Biochemist: The starting design is a nanobody against a WG containing repeat-containing protein from Bacillales, possibly a single domain of it.

The target sequence is: MKLYFQNEYLGEIQGASVEGMWMNGRIIPSKNMNRFKDFFAEIVNEESGFAEIDDKEGWLEEDNWFVVDKENGRRGICLPAIYHDGEINWRWR

The starting binder is: QVQLVESGGALVQPGGSLRLSCAASGFTFKYSSMRWYRQAPGKEREWVAYIDWDNGDTSYEDSVKGRFTISRDDARNTVYLQMNSLKPEDTAVYYCAKGLELFPRILIISWGQGTQVTVSS

A model of the two together, with the target as the first chain:
Amino acid sequence: MKLYFQNEYLGEIQGASVEGMWMNGRIIPSKNMNRFKDFFAEIVNEESGFAEIDDKEGWLEEDNWFVVDKENGRRGICLPAIYHDGEINWRWR
Amino acid sequence: QVQLVESGGALVQPGGSLRLSCAASGFTFKYSSMRWYRQAPGKEREWVAYIDWDNGDTSYEDSVKGRFTISRDDARNTVYLQMNSLKPEDTAVYYCAKGLELFPRILIISWGQGTQVTVSS
Repeated sequence: MKLYFQNEYLGEIQGASVEGMWMNGRIIPSKNMNRFKDFFAEIVNEESGFAEIDDKEGWLEEDNWFVVDKENGRRGICLPAIYHDGEINWRWR
Repeated sequence: QVQLVESGGALVQPGGSLRLSCAASGFTFKYSSMRWYRQAPGKEREWVAYIDWDNGDTSYEDSVKGRFTISRDDARNTVYLQMNSLKPEDTAVYYCAKGLELFPRILIISWGQGTQVTVSS
């Protein structure tokens, strides 16, 4: 499975499994992920339960996130959680 | 540019009913699970109700179960809270909220200004 923001390839997802409505896996990032790393680090580590986020590029827009799979094609996802150890969690749209 | 505007708060007698509305803009509402929170004077803001964007599943804080109903209208970008059998302990400012589902937790990224509900004889 391959993660995309719009048409920008962000990495390959390996070991995908299902837990309820959630997909879980590990991402091997592409070089394009570098501009997103601080964003994901901030949102997954926020302890207050509230964050002010300036979304100039539509990173918070659910319509912008996709997973591409050879068998199932391009499928929309909600904004994924991506952790520093490469864990990724998402929900299908 | 996420905007949430609550309305419908009022002064009511115990046992009364109110319907709160929250008008939403600046995001794709139909793919967003929505929540109501409330904050009584001198207390922390507490979760009240949740509605899932996909299957419409709802959940409620224990003290409001059976009295409050969350609903949504995707065509109007609006979430509602129907409040029945109101009690003085329901007196609070009510907020709708947009969050991010960051398994296994939630991050709230926007609140409305709130609407005051006062339940008093």

How does it sit?

Structural biologist: The structures and binding outcomes here are all computed, not measured. Numbering runs sequentially along each chain, without an antibody scheme.

CDR3 supplies much of the interface. Its Leu100, Leu102, Phe103, Leu107 and Ile108 cover a largely hydrophobic surface that includes target Trp22, Ile43, Phe50 and Leu79, while its Arg105 hydrogen-bonds to the target backbone. In CDR1, Thr28 and Tyr31 meet the target's acidic Glu61 to Asp63 stretch. In CDR2, Asp52 pairs with target Arg91, and Trp53 lies alongside.

Biochemist: In CDR3, Pro104 only grazes target Tyr83. Suppose p.Pro104Arg were present. Would the nanobody become a poorer binder?

Structural biologist: No, it is predicted to be a better one. Arg104 forms a salt bridge with target Glu87, and its neighbours adjust, with binder Phe103 losing a backbone hydrogen bond to target Tyr83. The new charge pair probably outweighs such losses. This mutant becomes the current lead.

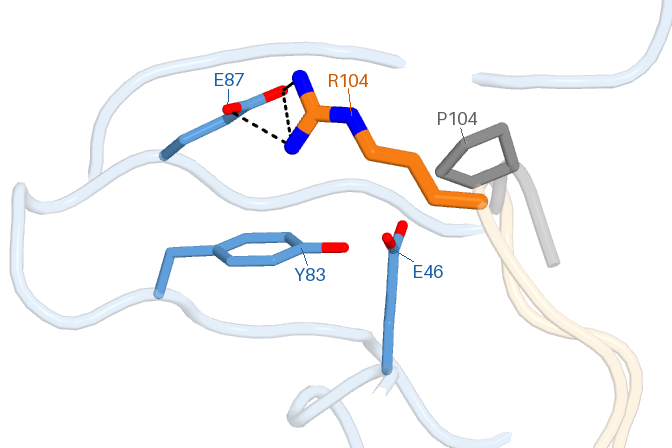
The p.Pro104Arg site, with the old side chain gray, the new one orange, and target Glu46, Tyr83 and Glu87 blue. Here and below, any dashes link polar atoms that lie close in one sampled model; some don't hold up in repeat predictions, and the text doesn't count them.

Biochemist: Leu100 in CDR3 rests against target Leu79. What happens to binding in the p.Leu100Lys mutant?

Structural biologist: It is expected to go up. Lys100 still lies against target Leu79, hydrogen-bonds to its backbone, and forms a salt bridge with target Glu62. Lysine's hydrocarbon stem seems to stand in for leucine while its charged tip finds polar partners. The substitution is kept.

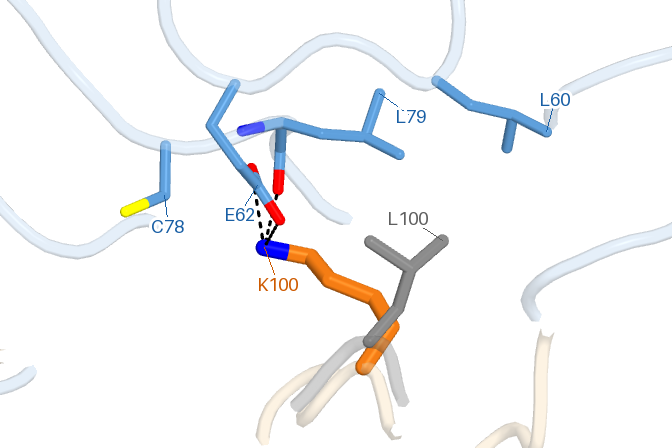
The p.Leu100Lys substitution beside target Leu60, Glu62, Cys78 and Leu79.

Biochemist: Trp53 in CDR2 lies against target Cys78, Arg91 and Arg93. How does p.Trp53Gln alter recognition of the target?

Structural biologist: Predicted recognition worsens sharply. Gln53 only brushes target Cys78, Arg91 and Trp92, and new polar contacts elsewhere do not compensate. A broad indole ring probably offers the target's arginines a surface that glutamine cannot. Tryptophan stays.

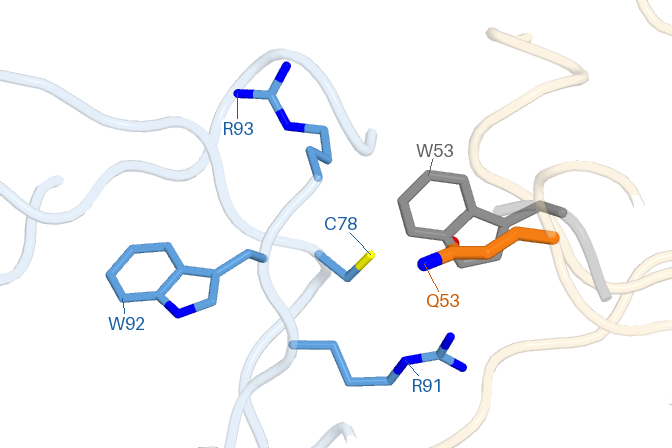
The p.Trp53Gln substitution with target Cys78, Arg91, Trp92 and Arg93.

Biochemist: Phe103 in CDR3 contacts target Glu19, Trp22, Asn24 and Asn89. Does p.Phe103Pro leave binding intact?

Structural biologist: Yes, and it improves predicted binding. Pro103 retains only target Trp22 and Asn89, while binder Arg104 gains contact with target Glu46 and binder Arg105 bonds to the backbone of target Glu42. Proline may hold the loop in a shape that suits its neighbours. It joins the current lead.

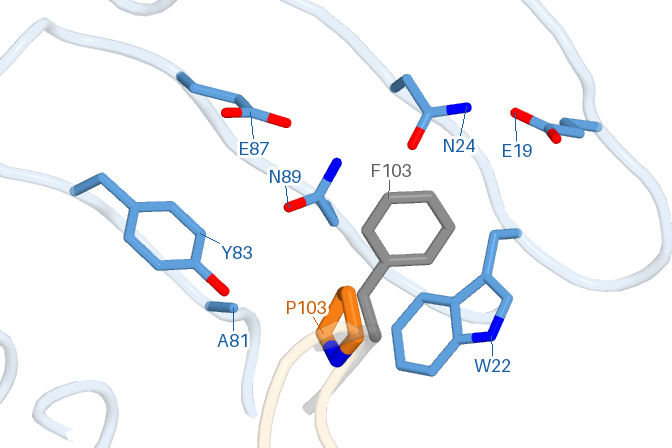
The p.Phe103Pro substitution among target Glu19, Trp22, Asn24 and Asn89.

Biochemist: Asn55 in CDR2 just reaches target Met21. With p.Asn55Arg present, would this be a poorer binder?

Structural biologist: No, it is modelled as about as good as before. Arg55 finds no lasting partner, so the added charge apparently has little to act on. The current lead keeps asparagine.

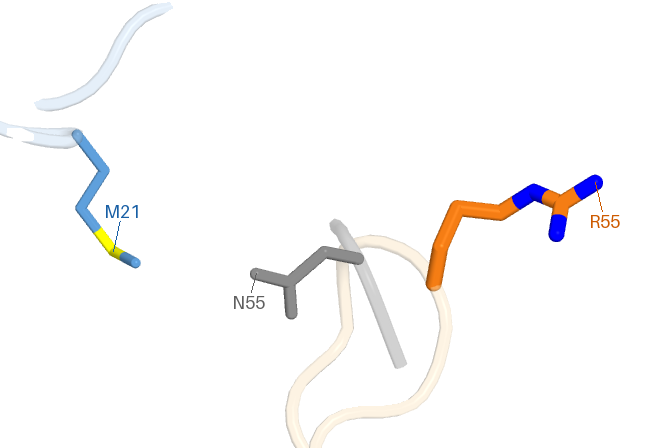
The p.Asn55Arg substitution near target Met21.

Biochemist: Leu107 in CDR3 sits against target Ile43 and Phe50. What happens to binding with p.Leu107Asn?

Structural biologist: It is predicted to fall steeply. The mutant cannot be placed reliably on the target, so its contacts are unknown. My inference is that a polar amide is a poor replacement for leucine's fit against these hydrophobic residues. Leucine stays.

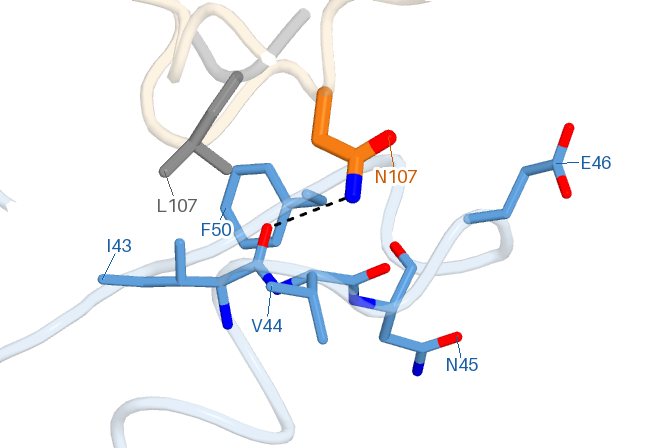
The p.Leu107Asn substitution with target Ile43, Val44, Glu46 and Phe50.

Biochemist: Leu102 in CDR3 now touches just target Ile43. How does p.Leu102Phe change recognition?

Structural biologist: Recognition improves in the prediction. Phe102 keeps target Ile43 and extends to Leu79, Pro80 and Ala81. The larger ring probably fills a hydrophobic hollow that leucine leaves partly empty. This mutant becomes the current lead.

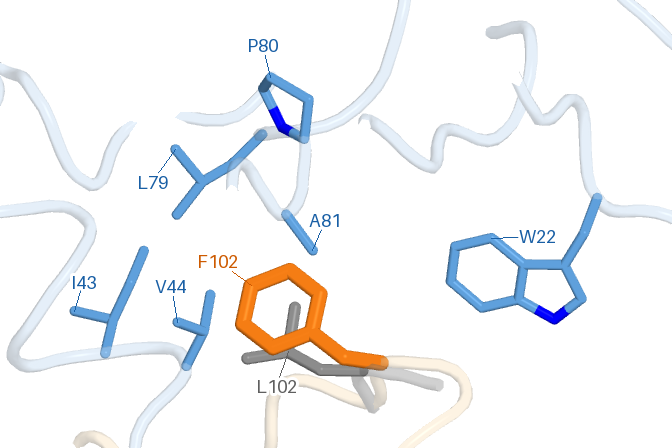
The p.Leu102Phe substitution among target Ile43, Leu79, Pro80 and Ala81.

Biochemist: Ile108 in CDR3 makes only glancing contact with target Phe50. Does p.Ile108Asn leave binding intact?

Structural biologist: No, it severely impairs computed binding. Asn108 actually makes firmer contact with target Phe50, though binder Arg105 loses its packing against target Glu46. Those contacts do not explain so large a drop; isoleucine may help shape the loop. It is retained.

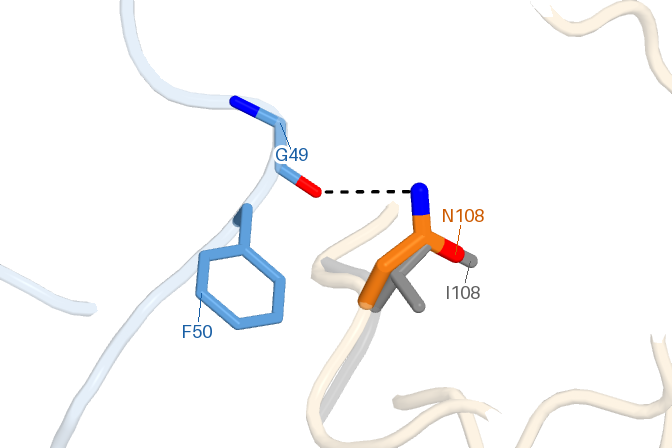
The p.Ile108Asn substitution beside target Gly49 and Phe50.

Biochemist: Ser32 in CDR1 has no consistent contact with the target. Suppose the binder carried p.Ser32Ala. Would it bind more poorly?

Structural biologist: No, it is expected to bind about as well. Ala32 has no regular partner either, suggesting that the hydroxyl contributes little. The substitution is not carried forward.

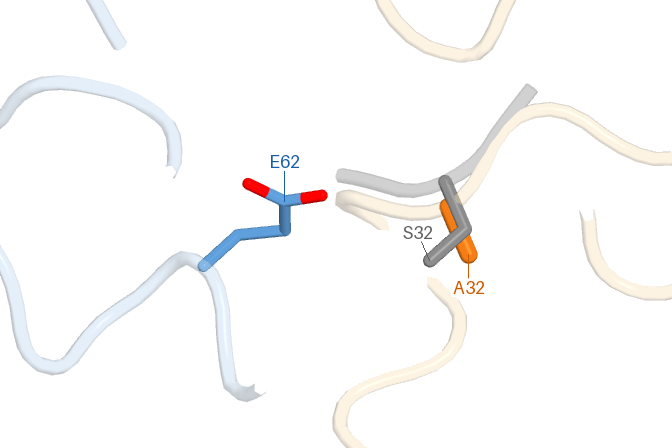
The p.Ser32Ala substitution with target Glu62.

Biochemist: Ser110, at the end of CDR3, also lacks a stable target contact. What happens to binding in the p.Ser110Thr mutant?

Structural biologist: Predicted binding stays put. Thr110 remains unengaged, and binder Thr28 loses a hydrogen bond to target Glu61 at no evident cost. There seems to be room for the extra methyl group, but nothing to gain. The current lead stands.

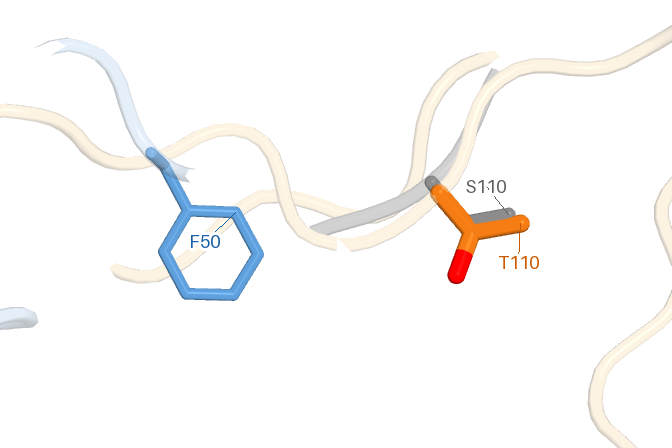
The p.Ser110Thr substitution with target Phe50.

Biochemist: In the current lead, Leu107 leans on target Ile43. How does p.Leu107Tyr affect recognition?

Structural biologist: Modelled recognition becomes much worse. Yet Tyr107 touches target Ile43 and Ile53 and hydrogen-bonds to the backbone of target Ala51, so the contacts alone do not account for it. The site may need leucine's particular size and shape. Tyrosine is not adopted.

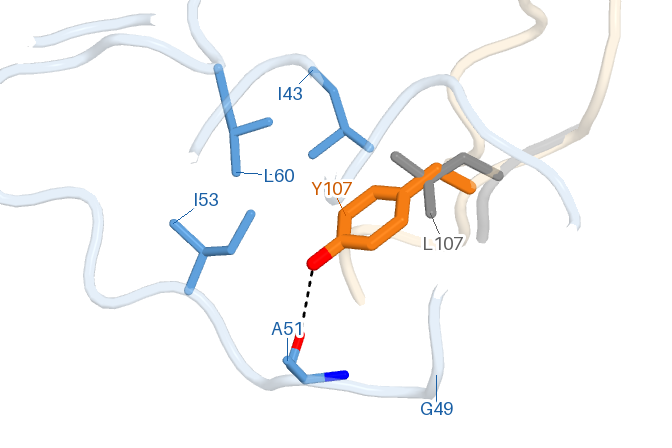
The p.Leu107Tyr substitution among target Ile43, Ala51 and Ile53.

Biochemist: Binder Arg104 lies along target Tyr83 and pairs with target Glu87. Does p.Arg104Tyr preserve binding?

Structural biologist: No, it is predicted to impair it. Tyr104 still meets target Tyr83, but the salt bridge is gone. Packing appears to supply only part of what arginine offers here, and arginine stays.

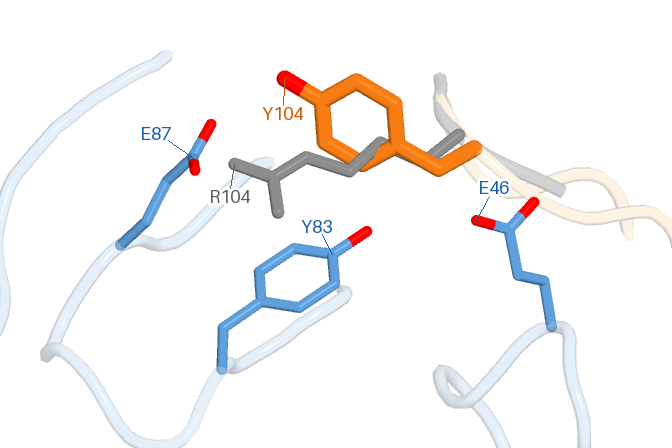
The p.Arg104Tyr substitution beside target Glu46, Tyr83 and Glu87.

Biochemist: Arg105 in CDR3 hydrogen-bonds to the backbone of target Ile43, Asn45 and Ser48, and nestles against target Val44, Asn45 and Glu46. Would p.Arg105Glu make a poorer binder?

Structural biologist: Yes, a far poorer one by prediction. Glu105 touches target Val44 and hydrogen-bonds to target Tyr83, but the backbone bonds vanish. A target helix ends here, and arginine probably caps its exposed carbonyl oxygens. Charged glutamate cannot donate those hydrogen bonds. Arginine is kept.

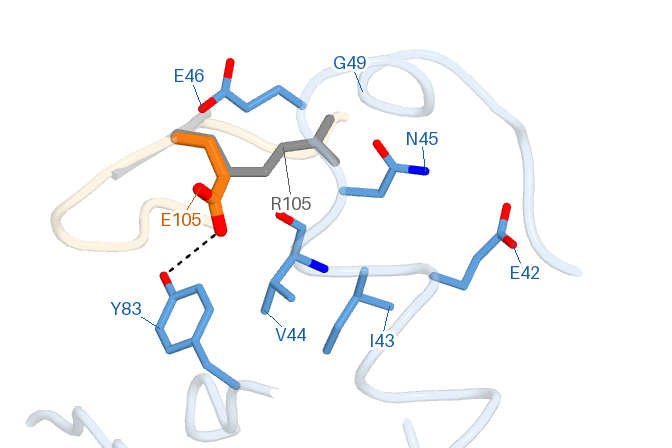
The p.Arg105Glu substitution with target Ile43, Val44, Asn45, Glu46 and Tyr83.

Biochemist: Binder Ile108 skims target Phe50. What happens to binding with p.Ile108Phe?

Structural biologist: It is expected to drop a long way. Phe108 likewise only skims target Phe50, and binder Ile109 loses contact with target Leu60. Since both a polar and an aromatic replacement fare badly, isoleucine's branched shape may support the local backbone, though the contacts leave that uncertain. The current lead is unchanged.

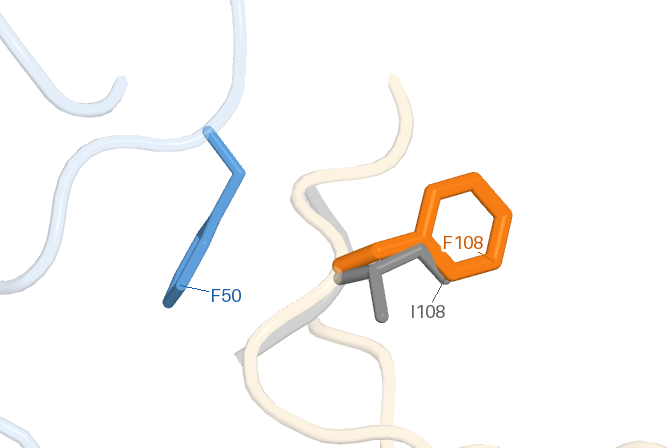
The p.Ile108Phe substitution near target Phe50.

Biochemist: Take binder Arg104 again, with its target partners Tyr83 and Glu87. How does p.Arg104Gly alter recognition?

Structural biologist: Computed recognition worsens greatly. Gly104 holds neither partner, and binder Phe102 loses contact with target Leu79. Tyrosine at least preserves the packing, which may be why glycine costs more; added loop flexibility could also contribute. Arginine remains.

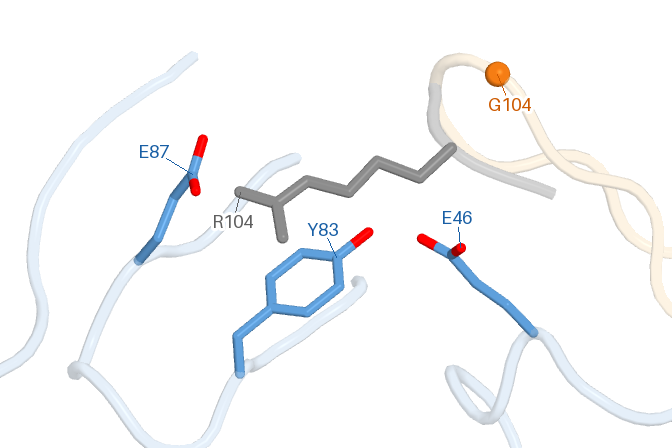
The p.Arg104Gly substitution with target Glu46, Tyr83 and Glu87.

Biochemist: Where binder Leu107 meets target Ile43, does p.Leu107Arg leave binding intact?

Structural biologist: No, predicted binding suffers badly. Arg107 forms a salt bridge with target Glu42, touches target Ile43, Ser48 and Ile53, and bonds to the backbone of target Ala51. Other contacts appear too, but binder Phe102 loses target Leu79 and Pro80. Accommodating arginine may shift the loop. Taken with asparagine and tyrosine, this suggests a need for a compact aliphatic side chain, and leucine stays.

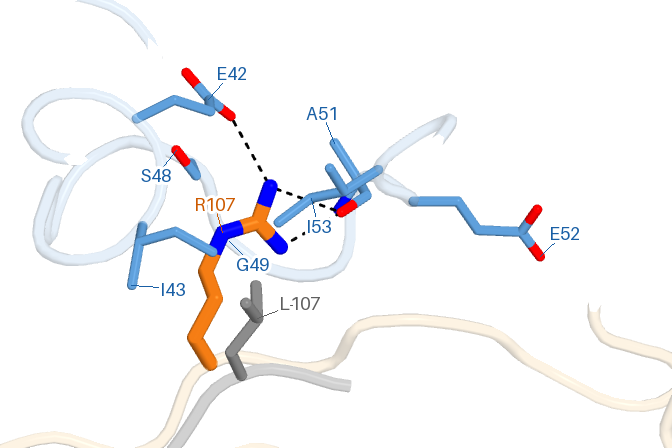
The p.Leu107Arg substitution among target Glu42, Ile43, Ser48, Ala51 and Ile53.

Biochemist: Binder Ser110 still has no regular target partner. Suppose p.Ser110Gly were present. Would binding be poorer?

Structural biologist: No, it is predicted to be about the same. Gly110 makes no lasting contact either. As with threonine, the side chain here seems to matter little. The current lead keeps serine.

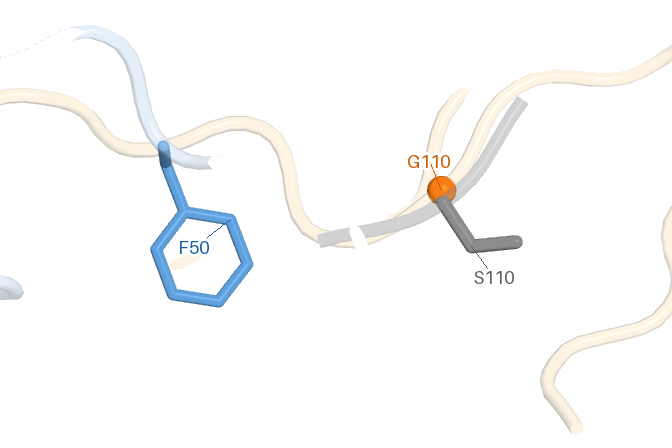
The p.Ser110Gly substitution with target Phe50.

Biochemist: Binder Lys100 lies against target Glu62 and Leu79, pairing with the former's charge and bonding to the latter's backbone. What happens to binding in the p.Lys100Asn mutant?

Structural biologist: It falls sharply in the prediction. Asn100 touches target Leu79 and hydrogen-bonds to target Glu62, but the salt bridge and backbone bond are lost. Short, neutral asparagine probably lacks the reach and charge this site rewards. Lysine stays.

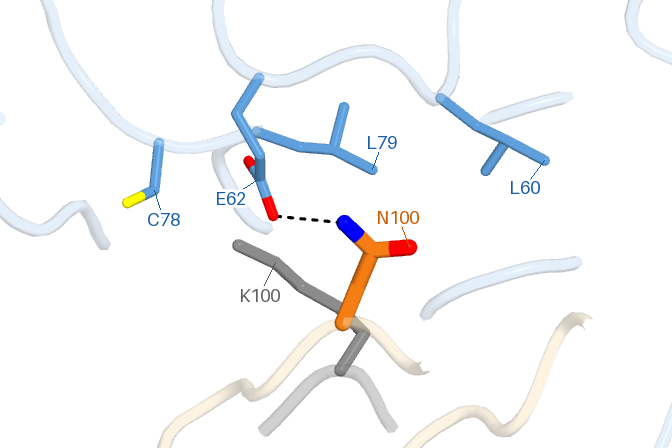
The p.Lys100Asn substitution beside target Leu60, Glu62, Cys78 and Leu79.

Biochemist: Which design comes out best overall?

Structural biologist: The one carrying p.Pro104Arg, p.Leu100Lys, p.Phe103Pro and p.Leu102Phe. It is predicted to bind far better than the starting design, and its interface is modelled with confidence.

Its sequence is: QVQLVESGGALVQPGGSLRLSCAASGFTFKYSSMRWYRQAPGKEREWVAYIDWDNGDTSYEDSVKGRFTISRDDARNTVYLQMNSLKPEDTAVYYCAKGKEFPRRILIISWGQGTQVTVSS

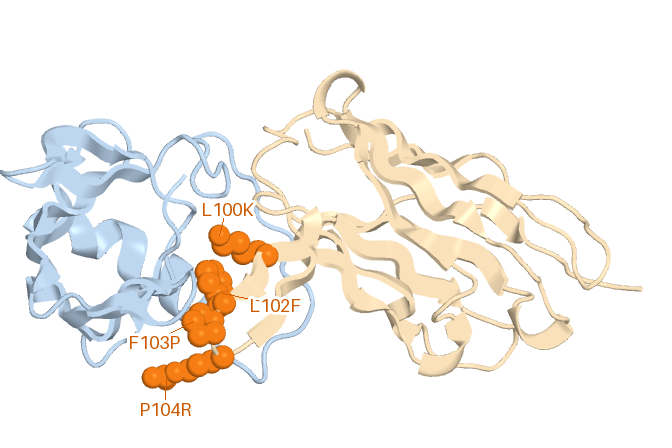
The whole final complex, with the target pale blue, the binder pale orange, and side chains that differ from the start as orange spheres.

Biochemist: So what does this target want from a binder?

Structural biologist: The predictions favor a CDR3 that combines long, positive side chains with well-fitted hydrophobic ones. Binder Lys100 and Arg104 pair with target Glu62 and Glu87 respectively, and binder Arg105 bonds to the backbone at a target helix end. Binder position 102 suits an aromatic ring spanning target Ile43 and Leu79 to Ala81, position 103 a proline against target Trp22, and position 107 a leucine against target Ile43. Isoleucine is favored at binder position 108, for less clear reasons. In CDR2, Trp53 provides a broad ring for target Arg91 and Arg93. Binder Thr28, Tyr31 and Asp52 also make contacts, though no mutant tests them.

The predictions argue against removing or reversing those positive charges, trading the tryptophan for a smaller polar residue, or putting polar or bulkier side chains at binder positions 107 and 108, even when new contacts appear. The substitutions tried at binder positions 32, 55 and 110, which scarcely engage the target, make little predicted difference.